# A Nanobody Against a DUF1858 Domain-Containing Protein

The target is a DUF1858 domain-containing protein from the Terrabacteria group.

Target sequence: MIEIDADATIYQIVKDYPVIKEIMVELGFKDILKPGLLQSVGRIMSINKGCSMKNIPIIEAQNVFKANGFYLRIQD

Starting nanobody, the first template, with residues numbered sequentially along the chain: EVQLVESGGGLVQAGGSLRLSCVASGINANLDRMAWYRQPPGNERDWVATIFRSGTVYADSVKGRFTVSRDNAKNTLYLQMNSLEPEDTATYYCWDLKNKIWGQGTLVTVSS

Folding the sequences together gives this model.
Amino acid sequence: MIEIDADATIYQIVKDYPVIKEIMVELGFKDILKPGLLQSVGRIMSINKGCSMKNIPIIEAQNVFKANGFYLRIQD
Amino acid sequence: EVQLVESGGGLVQAGGSLRLSCVASGINANLDRMAWYRQPPGNERDWVATIFRSGTVYADSVKGRFTVSRDNAKNTLYLQMNSLEPEDTATYYCWDLKNKIWGQGTLVTVSS
């Protein structure tokens, strides 16, 4: 599994693994992936924070990432 | 309904190459996001690679040796396996991430 940190910035995750954009669209993160927003809001937003704001249980996000070969590491 | 059929497995000597095929059929079949998994004898299924519309990611153990490709005209996903090692011995499965469907698997045996 490719491990990613749920608290890492979305900008960094997408820079490291551009294919994660496709996973994030499936989860409902369309606006932040637009070029201007990714370089601005994406530098302070994380998957953990974004899931909280969208009322997506973080465990459901972890399952979607796992199906694609990524392990979403979640802090207590 | 979607069905996946893997083929191309067999016995190969270490250092050899093999190409696996996964044919997808059914009304909702597509190759937008597909994965290869493998199950070594007596072990759990391990992730091998996932192909996205924009790229492919590989497990570290196969990176540089395995290549995933697709032929949309034939609805077929391929796994090209080079520089095979005995540790690559497993039943190989394709996985449709959208429909959550497994194929039946194809056995690859790599002898030393």

Every structure and every binding verdict below is inferred by computation; none was measured.

## Round 1: F52→L

Q: F52 sits in CDR2, with its ring against the target's V19, E22, I23, N68 and F70. Is F52→L a neutral change as far as predicted binding goes?

A: No, it's predicted to be strongly detrimental, and the template is unchanged. The model finds no dependable placement for L52, so its contacts can't be read. Leucine is greasy but lacks the aromatic ring, and probably fills this site less well.

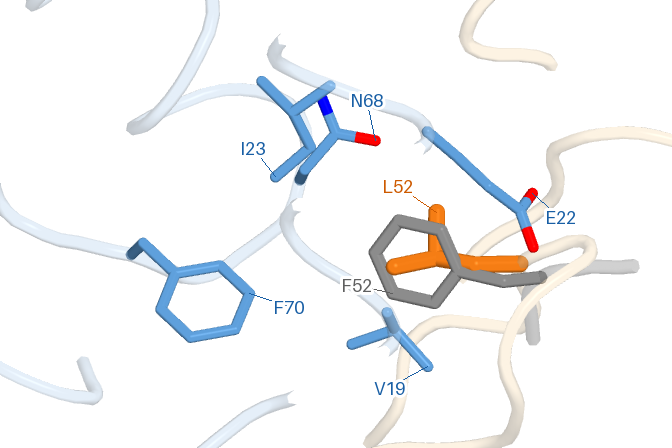
F52→L laid onto the earlier design's pose, with the old side chain in gray, the new one in orange and the target's V19, E22, I23, N68 and F70 in blue. In every panel, a dashed line is a polar contact in that particular model; the text goes by what most predictions agree on, which may be fewer bonds.

## Round 2: R53→K + W95→I

Q: In CDR2, the backbone of R53 hydrogen-bonds to the target's E22. In CDR3, W95 only grazes A67. Should R53→K + W95→I be considered a gain-of-binding variant?

A: No, it is predicted to lose binding by a wide margin, so neither mutation is kept. No trustworthy pose emerges for the pair. Lysine keeps the positive charge at 53, so charge alone doesn't explain the drop, and the two mutations can't be told apart here.

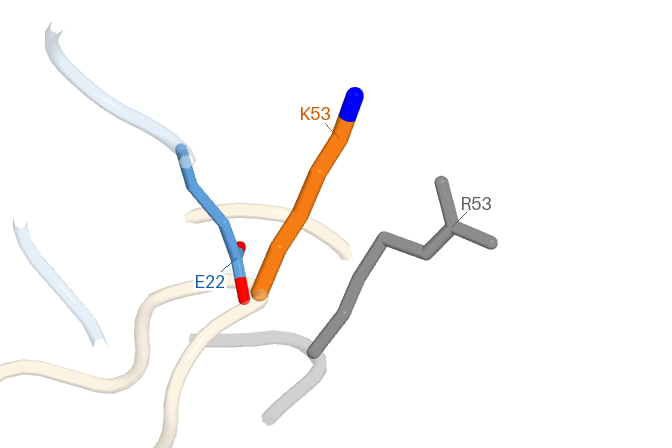
R53→K laid onto the earlier design's pose, beside the target's E22.

## Round 3: T50→Q + S54→K

Q: Both residues are in CDR2. The side chain of T50 hydrogen-bonds to the backbone of the target's N68, while S54 hydrogen-bonds to E22 through both its backbone and its side chain. I'm planning to introduce T50→Q + S54→K. What happens to predicted binding?

A: Predicted binding decreases sharply, and the template stays put. The model can't settle the variant against the target. Two small side chains become long ones, which may crowd a close-fitting stretch, though the round doesn't show which matters more.

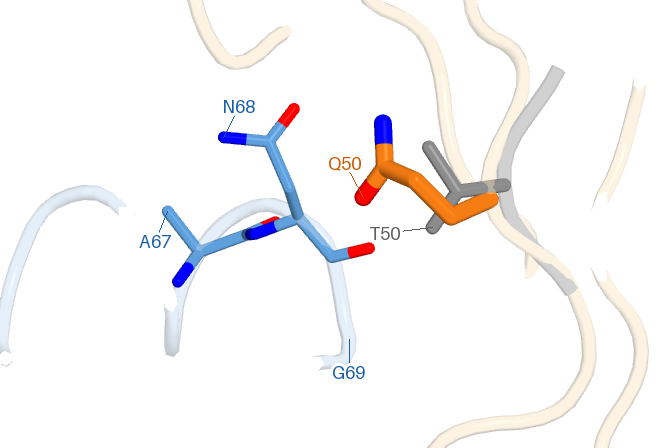
T50→Q laid onto the earlier design's pose, near the target's A67, N68 and G69.

## Round 4: F52→Y + K100→R

Q: F52 still lies against V19, E22, I23, N68 and F70 of the target. K100, in CDR3, has no steady contact with it. Briefly: F52→Y + K100→R and predicted binding?

A: Impairs it badly, by prediction; the template is retained. Neither new residue can be placed with confidence. Tyrosine keeps the ring but adds a polar hydroxyl, which may suit this largely greasy site poorly. K100→R came along too, so the blame isn't settled.

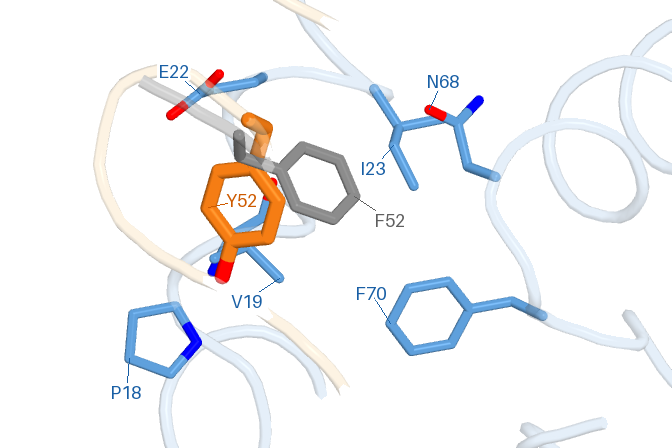
F52→Y laid onto the earlier design's pose, with the target's V19, E22, I23, N68 and F70 among the residues drawn.

## Round 5: F52→I

Q: The template's F52 has the same five target neighbors: V19, E22, I23, N68 and F70. Evaluate F52→I: predicted better binder, worse binder, or equivalent?

A: A much worse binder, according to the prediction, so F52 remains. The modelled complex is too uncertain to give contacts for I52. Like leucine, isoleucine is greasy but smaller than phenylalanine and has no ring, which likely leaves the site underfilled.

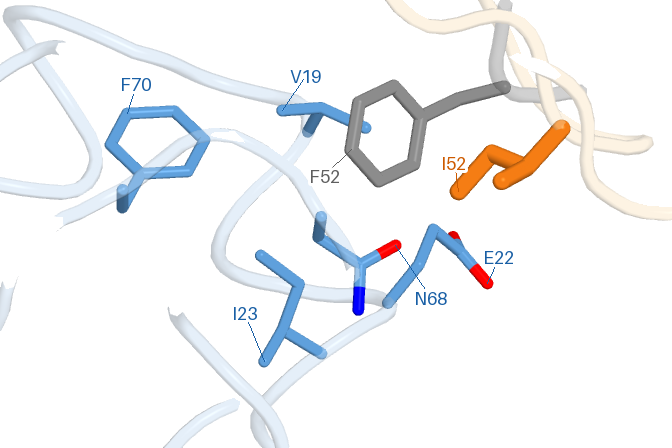
F52→I beside the target's V19, E22, I23, N68 and F70.

## Round 6: V57→I + W95→I

Q: V57, at the far end of CDR2, nestles against the target's I2 and F70. W95, in CDR3, makes only slight contact with A67. Predict the outcome of V57→I + W95→I on complex formation with the target.

A: Complex formation is predicted to be strongly favoured, and both mutations enter the template. I57 keeps I2 and F70, while I95 has no steady contact. Elsewhere, the side chains of R33 and Y37 gain hydrogen bonds to the backbones of E22 and K66, and F52 lets go of F70. Isoleucine's extra bulk may suit the greasy patch at 57, but the pair was tested together, so neither gets sole credit.

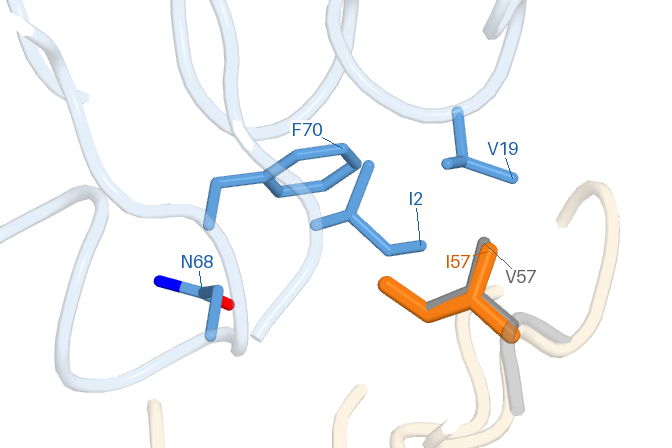
V57→I beside the target's I2, V19, N68 and F70.

## Round 7: S54→E

Q: S54 hydrogen-bonds to the target's E22 through both backbone and side chain. Is S54→E a neutral change as far as predicted binding goes?

A: No, it's predicted to be detrimental, though not drastically, and S54 stays. E54 has only glancing contact with V19 and E22, both hydrogen bonds are gone, and F52 loses its hold on N68. Setting one acid beside another probably causes repulsion.

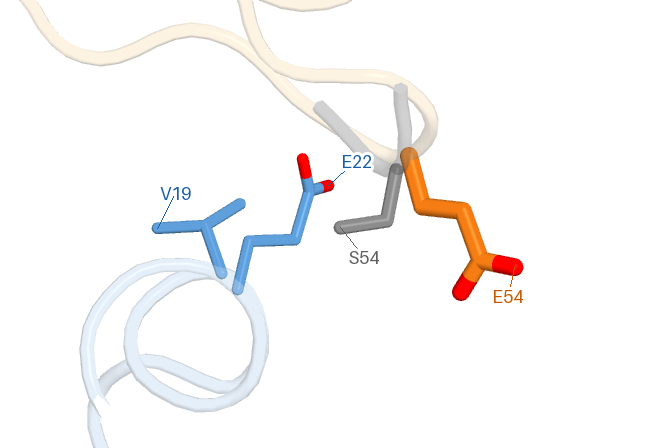
S54→E beside the target's V19 and E22.

## Round 8: S54→G

Q: The template still has S54, with its backbone and side-chain hydrogen bonds to E22. Should S54→G be considered a gain-of-binding variant?

A: No, it is predicted to lose binding heavily, and the template holds. No reliable pose comes out for G54. Glycine has no side chain, so it can't replace the serine hydroxyl's hydrogen bond, which is a likely part of the loss.

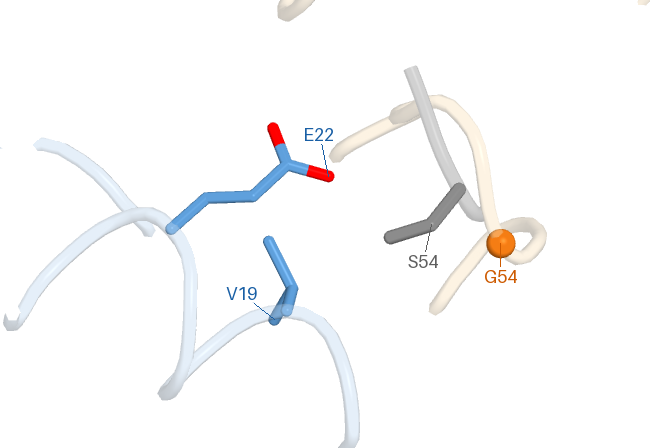
S54→G beside the target's V19 and E22.

## Round 9: R53→H + L97→H

Q: The backbone of R53 hydrogen-bonds to E22. L97, in CDR3, rests against the target's A67 and N68. I'm planning to introduce R53→H + L97→H. What happens to predicted binding?

A: Predicted binding decreases greatly, and neither histidine is kept. Yet H53 retains the backbone bond to E22, and H97 touches A67 and hydrogen-bonds to its backbone. N68 is lost at position 97, as is Y37's bond to the backbone of K66. These shifts don't fully explain so large a drop, and the two mutations aren't separated.

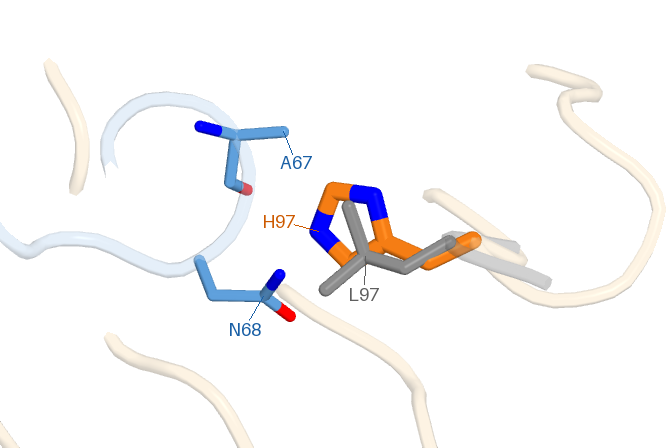
L97→H beside the target's A67 and N68.

## Round 10: R33→H + G55→M

Q: R33, in CDR1, forms a salt bridge with the target's E26 and a side-chain hydrogen bond to the backbone of E22. G55, in CDR2, lightly brushes V19. Briefly: R33→H + G55→M and predicted binding?

A: Impairs it severely, the model suggests, and the template is unaltered. It offers no firm placement for either residue. Histidine is shorter than arginine and usually carries less positive charge, so it may answer the acidic E26 poorly; the bulk of methionine at 55 could also contribute.

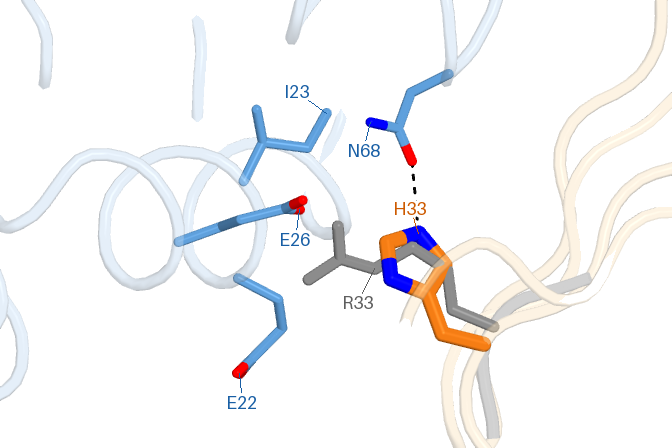
R33→H beside the target's E22, I23, E26 and N68.

## Round 11: I57→F

Q: I57, carried in the template since round 6, sits against the target's I2 and F70. Evaluate I57→F: predicted better binder, worse binder, or equivalent?

A: A far worse binder by prediction, so I57 stays. The position of F57 is unresolved. Phenylalanine is also greasy, but its larger, flat ring may not fit where the smaller isoleucine does.

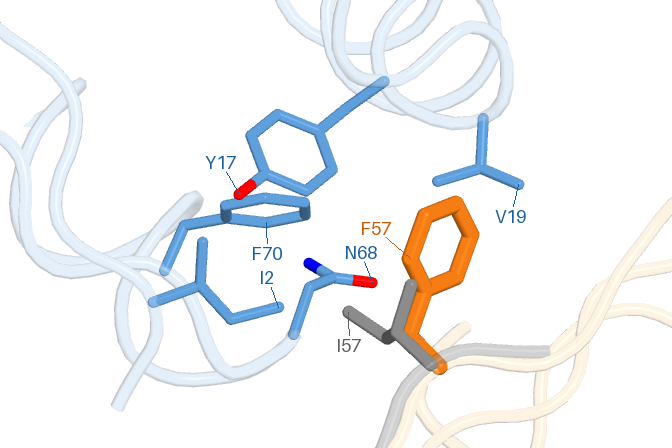
I57→F laid onto the earlier design's pose, with the target's I2, V19, N68 and F70 among the residues drawn.

## Round 12: S54→R

Q: S54 keeps its paired hydrogen bonds to the target's E22. Predict the outcome of S54→R on complex formation with the target.

A: Complex formation is predicted to be strongly disfavoured, and serine is retained. The variant has no dependable modelled pose. Arginine's charge is opposite to that of E22, so attraction alone evidently isn't enough; its much greater size is a plausible problem.

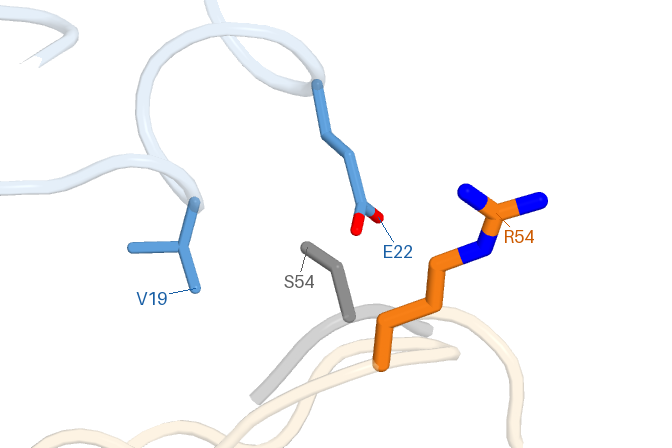
S54→R laid onto the earlier design's pose, beside the target's V19 and E22.

## Round 13: T50→Y + F52→K

Q: The side chain of T50 touches N68 and hydrogen-bonds to its backbone. F52 now lies against V19, E22, I23 and N68. Is T50→Y + F52→K a neutral change as far as predicted binding goes?

A: No, it's predicted to be highly detrimental, and both original residues remain. Neither replacement can be located with confidence. Lysine puts a charge where a greasy ring was, and tyrosine is far bulkier than threonine; either could hurt, and the round doesn't say which does.

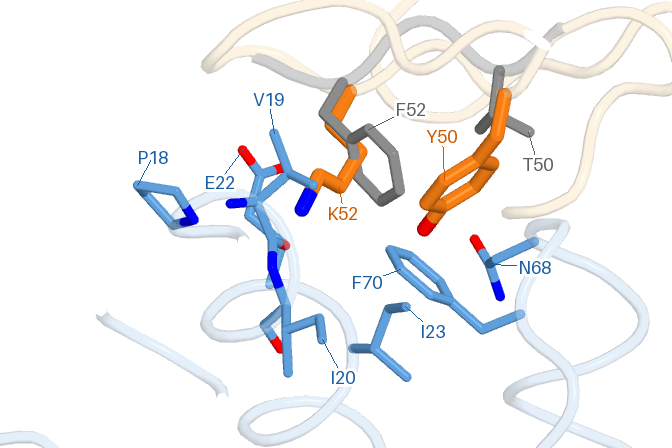
T50→Y and F52→K laid onto the earlier design's pose, with the target's V19, E22, I23 and N68 among the residues drawn.

## Round 14: L97→I

Q: L97, in CDR3, is in contact with the target's A67 and N68. Should L97→I be considered a gain-of-binding variant?

A: Yes, it is predicted to gain binding, a clear step though not a huge one, and I97 joins the template. I97 keeps N68 but gives up A67, while R33 adds a salt bridge with E22. That extra pairing of opposite charges may account for the gain, since the contact at 97 itself shrinks.

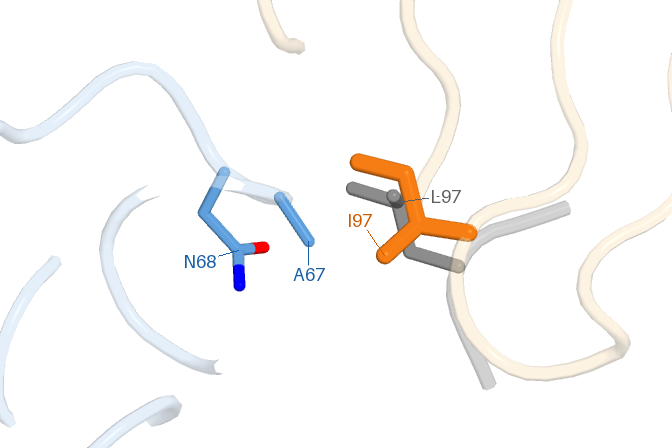
L97→I beside the target's A67 and N68.

## Round 15: T50→K

Q: The side chain of T50 hydrogen-bonds to the backbone of N68. I'm planning to introduce T50→K. What happens to predicted binding?

A: Predicted binding decreases markedly, and T50 stays. K50 has no pose worth reading. A long, charged side chain probably can't take the place of a small, neutral one here.

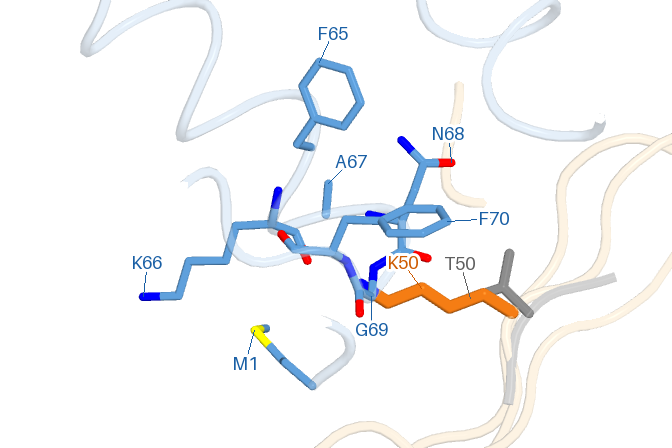
T50→K laid onto the earlier design's pose, with the target's K66, A67, N68 and G69 among the residues drawn.

## Round 16: R33→Y

Q: R33 now forms salt bridges with both E22 and E26 of the target, plus a hydrogen bond to N68. Briefly: R33→Y and predicted binding?

A: Impairs it profoundly, as modelled, so the template keeps R33. The model can't anchor Y33. Tyrosine is large and can hydrogen-bond, but it lacks the positive charge that answers two acids.

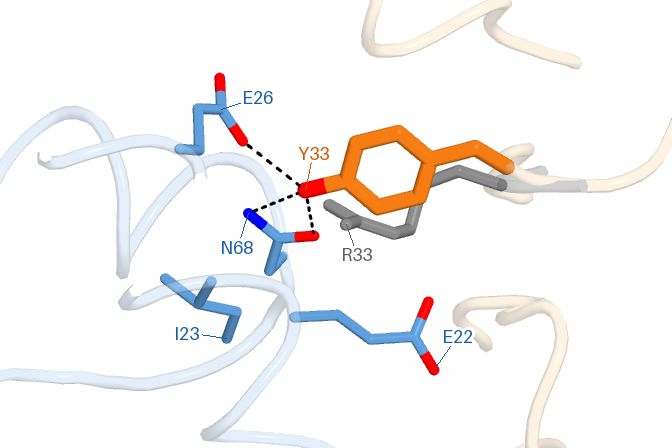
R33→Y beside the target's E22, I23, E26 and N68.

## Round 17: G55→R

Q: G55, in CDR2, has only a faint contact with the target's V19. Evaluate G55→R: predicted better binder, worse binder, or equivalent?

A: A far worse binder, the prediction says, and glycine is kept. R55 has no settled position. The old contact was too slight to explain the loss; a big side chain where there was none may simply not fit.

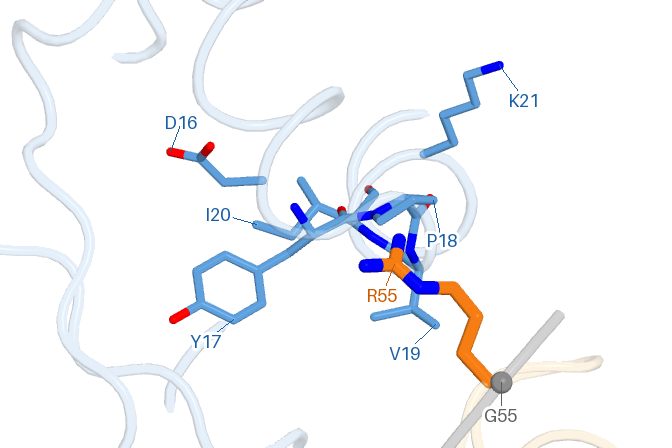
G55→R laid onto the earlier design's pose, with the target's Y17, P18, V19 and K21 among the residues drawn.

## Round 18: T50→H + Y58→W

Q: T50 holds the backbone of N68 through its side chain, and Y58, also in CDR2, skims the target's I2. Predict the outcome of T50→H + Y58→W on complex formation with the target.

A: Complex formation is predicted to be strongly disfavoured, leaving the template intact. The pair gives no clear pose. Histidine is bulkier than threonine, which may matter at 50, but the share due to Y58→W is unknown.

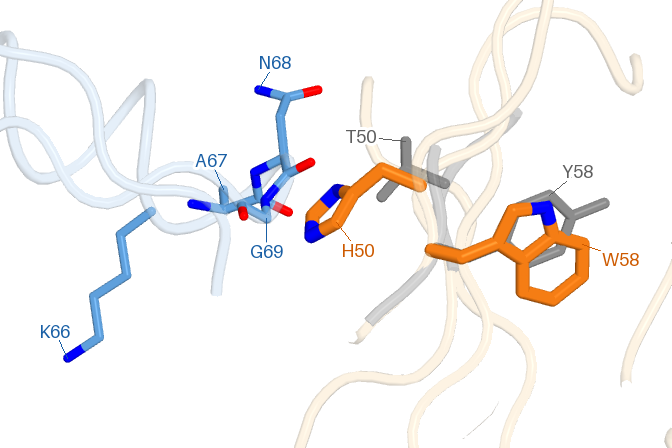
T50→H and Y58→W laid onto the earlier design's pose, near the target's K66, A67, N68 and G69.

## Round 19: R33→G + K98→L

Q: R33 bridges E22 and E26 and hydrogen-bonds to N68. K98, in CDR3, forms its own salt bridge with E26. Is R33→G + K98→L a neutral change as far as predicted binding goes?

A: No, it's predicted to be profoundly detrimental, and neither mutation is adopted. The complex can't be modelled with confidence. Two positive charges facing acids vanish together, a likely cause, though their separate weights stay unknown.

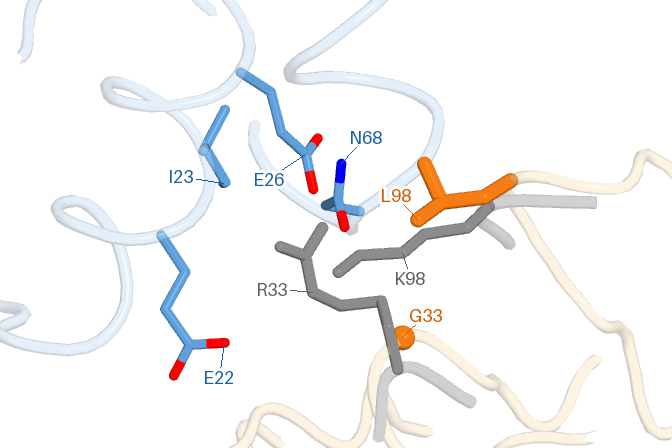
R33→G and K98→L laid onto the earlier design's pose, beside the target's E22, I23, E26 and N68.

## The best design

The template after round 14 is the overall best: the starting nanobody with V57→I, W95→I and L97→I. It is predicted to bind far better than the start.

Best design: EVQLVESGGGLVQAGGSLRLSCVASGINANLDRMAWYRQPPGNERDWVATIFRSGTIYADSVKGRFTVSRDNAKNTLYLQMNSLEPEDTATYYCIDIKNKIWGQGTLVTVSS

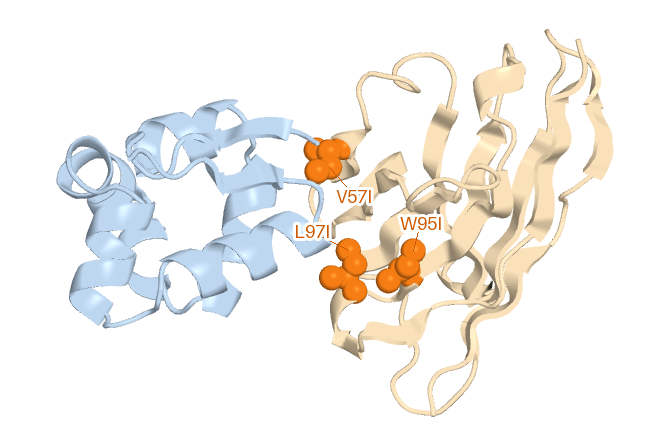
The whole final complex, with the target in pale blue, the nanobody in pale orange and the side chains that differ from the start as orange spheres.

## What this target wants from a binder

The predictions favor a positive charge facing the target's acidic E22 and E26. R33 supplies it, and tyrosine alone fails there. K98 seems to help at E26, but was only tested alongside R33→G.

At 52, they favor phenylalanine. Leucine and isoleucine each fail alone; tyrosine and lysine fail in company. Greasiness without the ring is not enough.

At 50 and 54, small hydroxyl side chains do best. Lysine fails alone at 50, and glycine, glutamate and arginine each fail alone at 54, so avoid bulk, charge or a missing side chain. G55 is best left as glycine, since arginine alone is costly.

At 57, a mid-sized greasy residue suits I2 and F70: isoleucine arrived in a winning pair, while phenylalanine fails. At 97, isoleucine beats leucine. At 95, isoleucine is acceptable alongside I57, though its own contribution is unproven.

R53 meets E22 through its backbone, and its replacements were only tried in pairs, so keeping arginine is the cautious choice. W47, which lies against M1, I2 and G69, was never varied; its contacts are a reason to keep it, not proof that it is needed.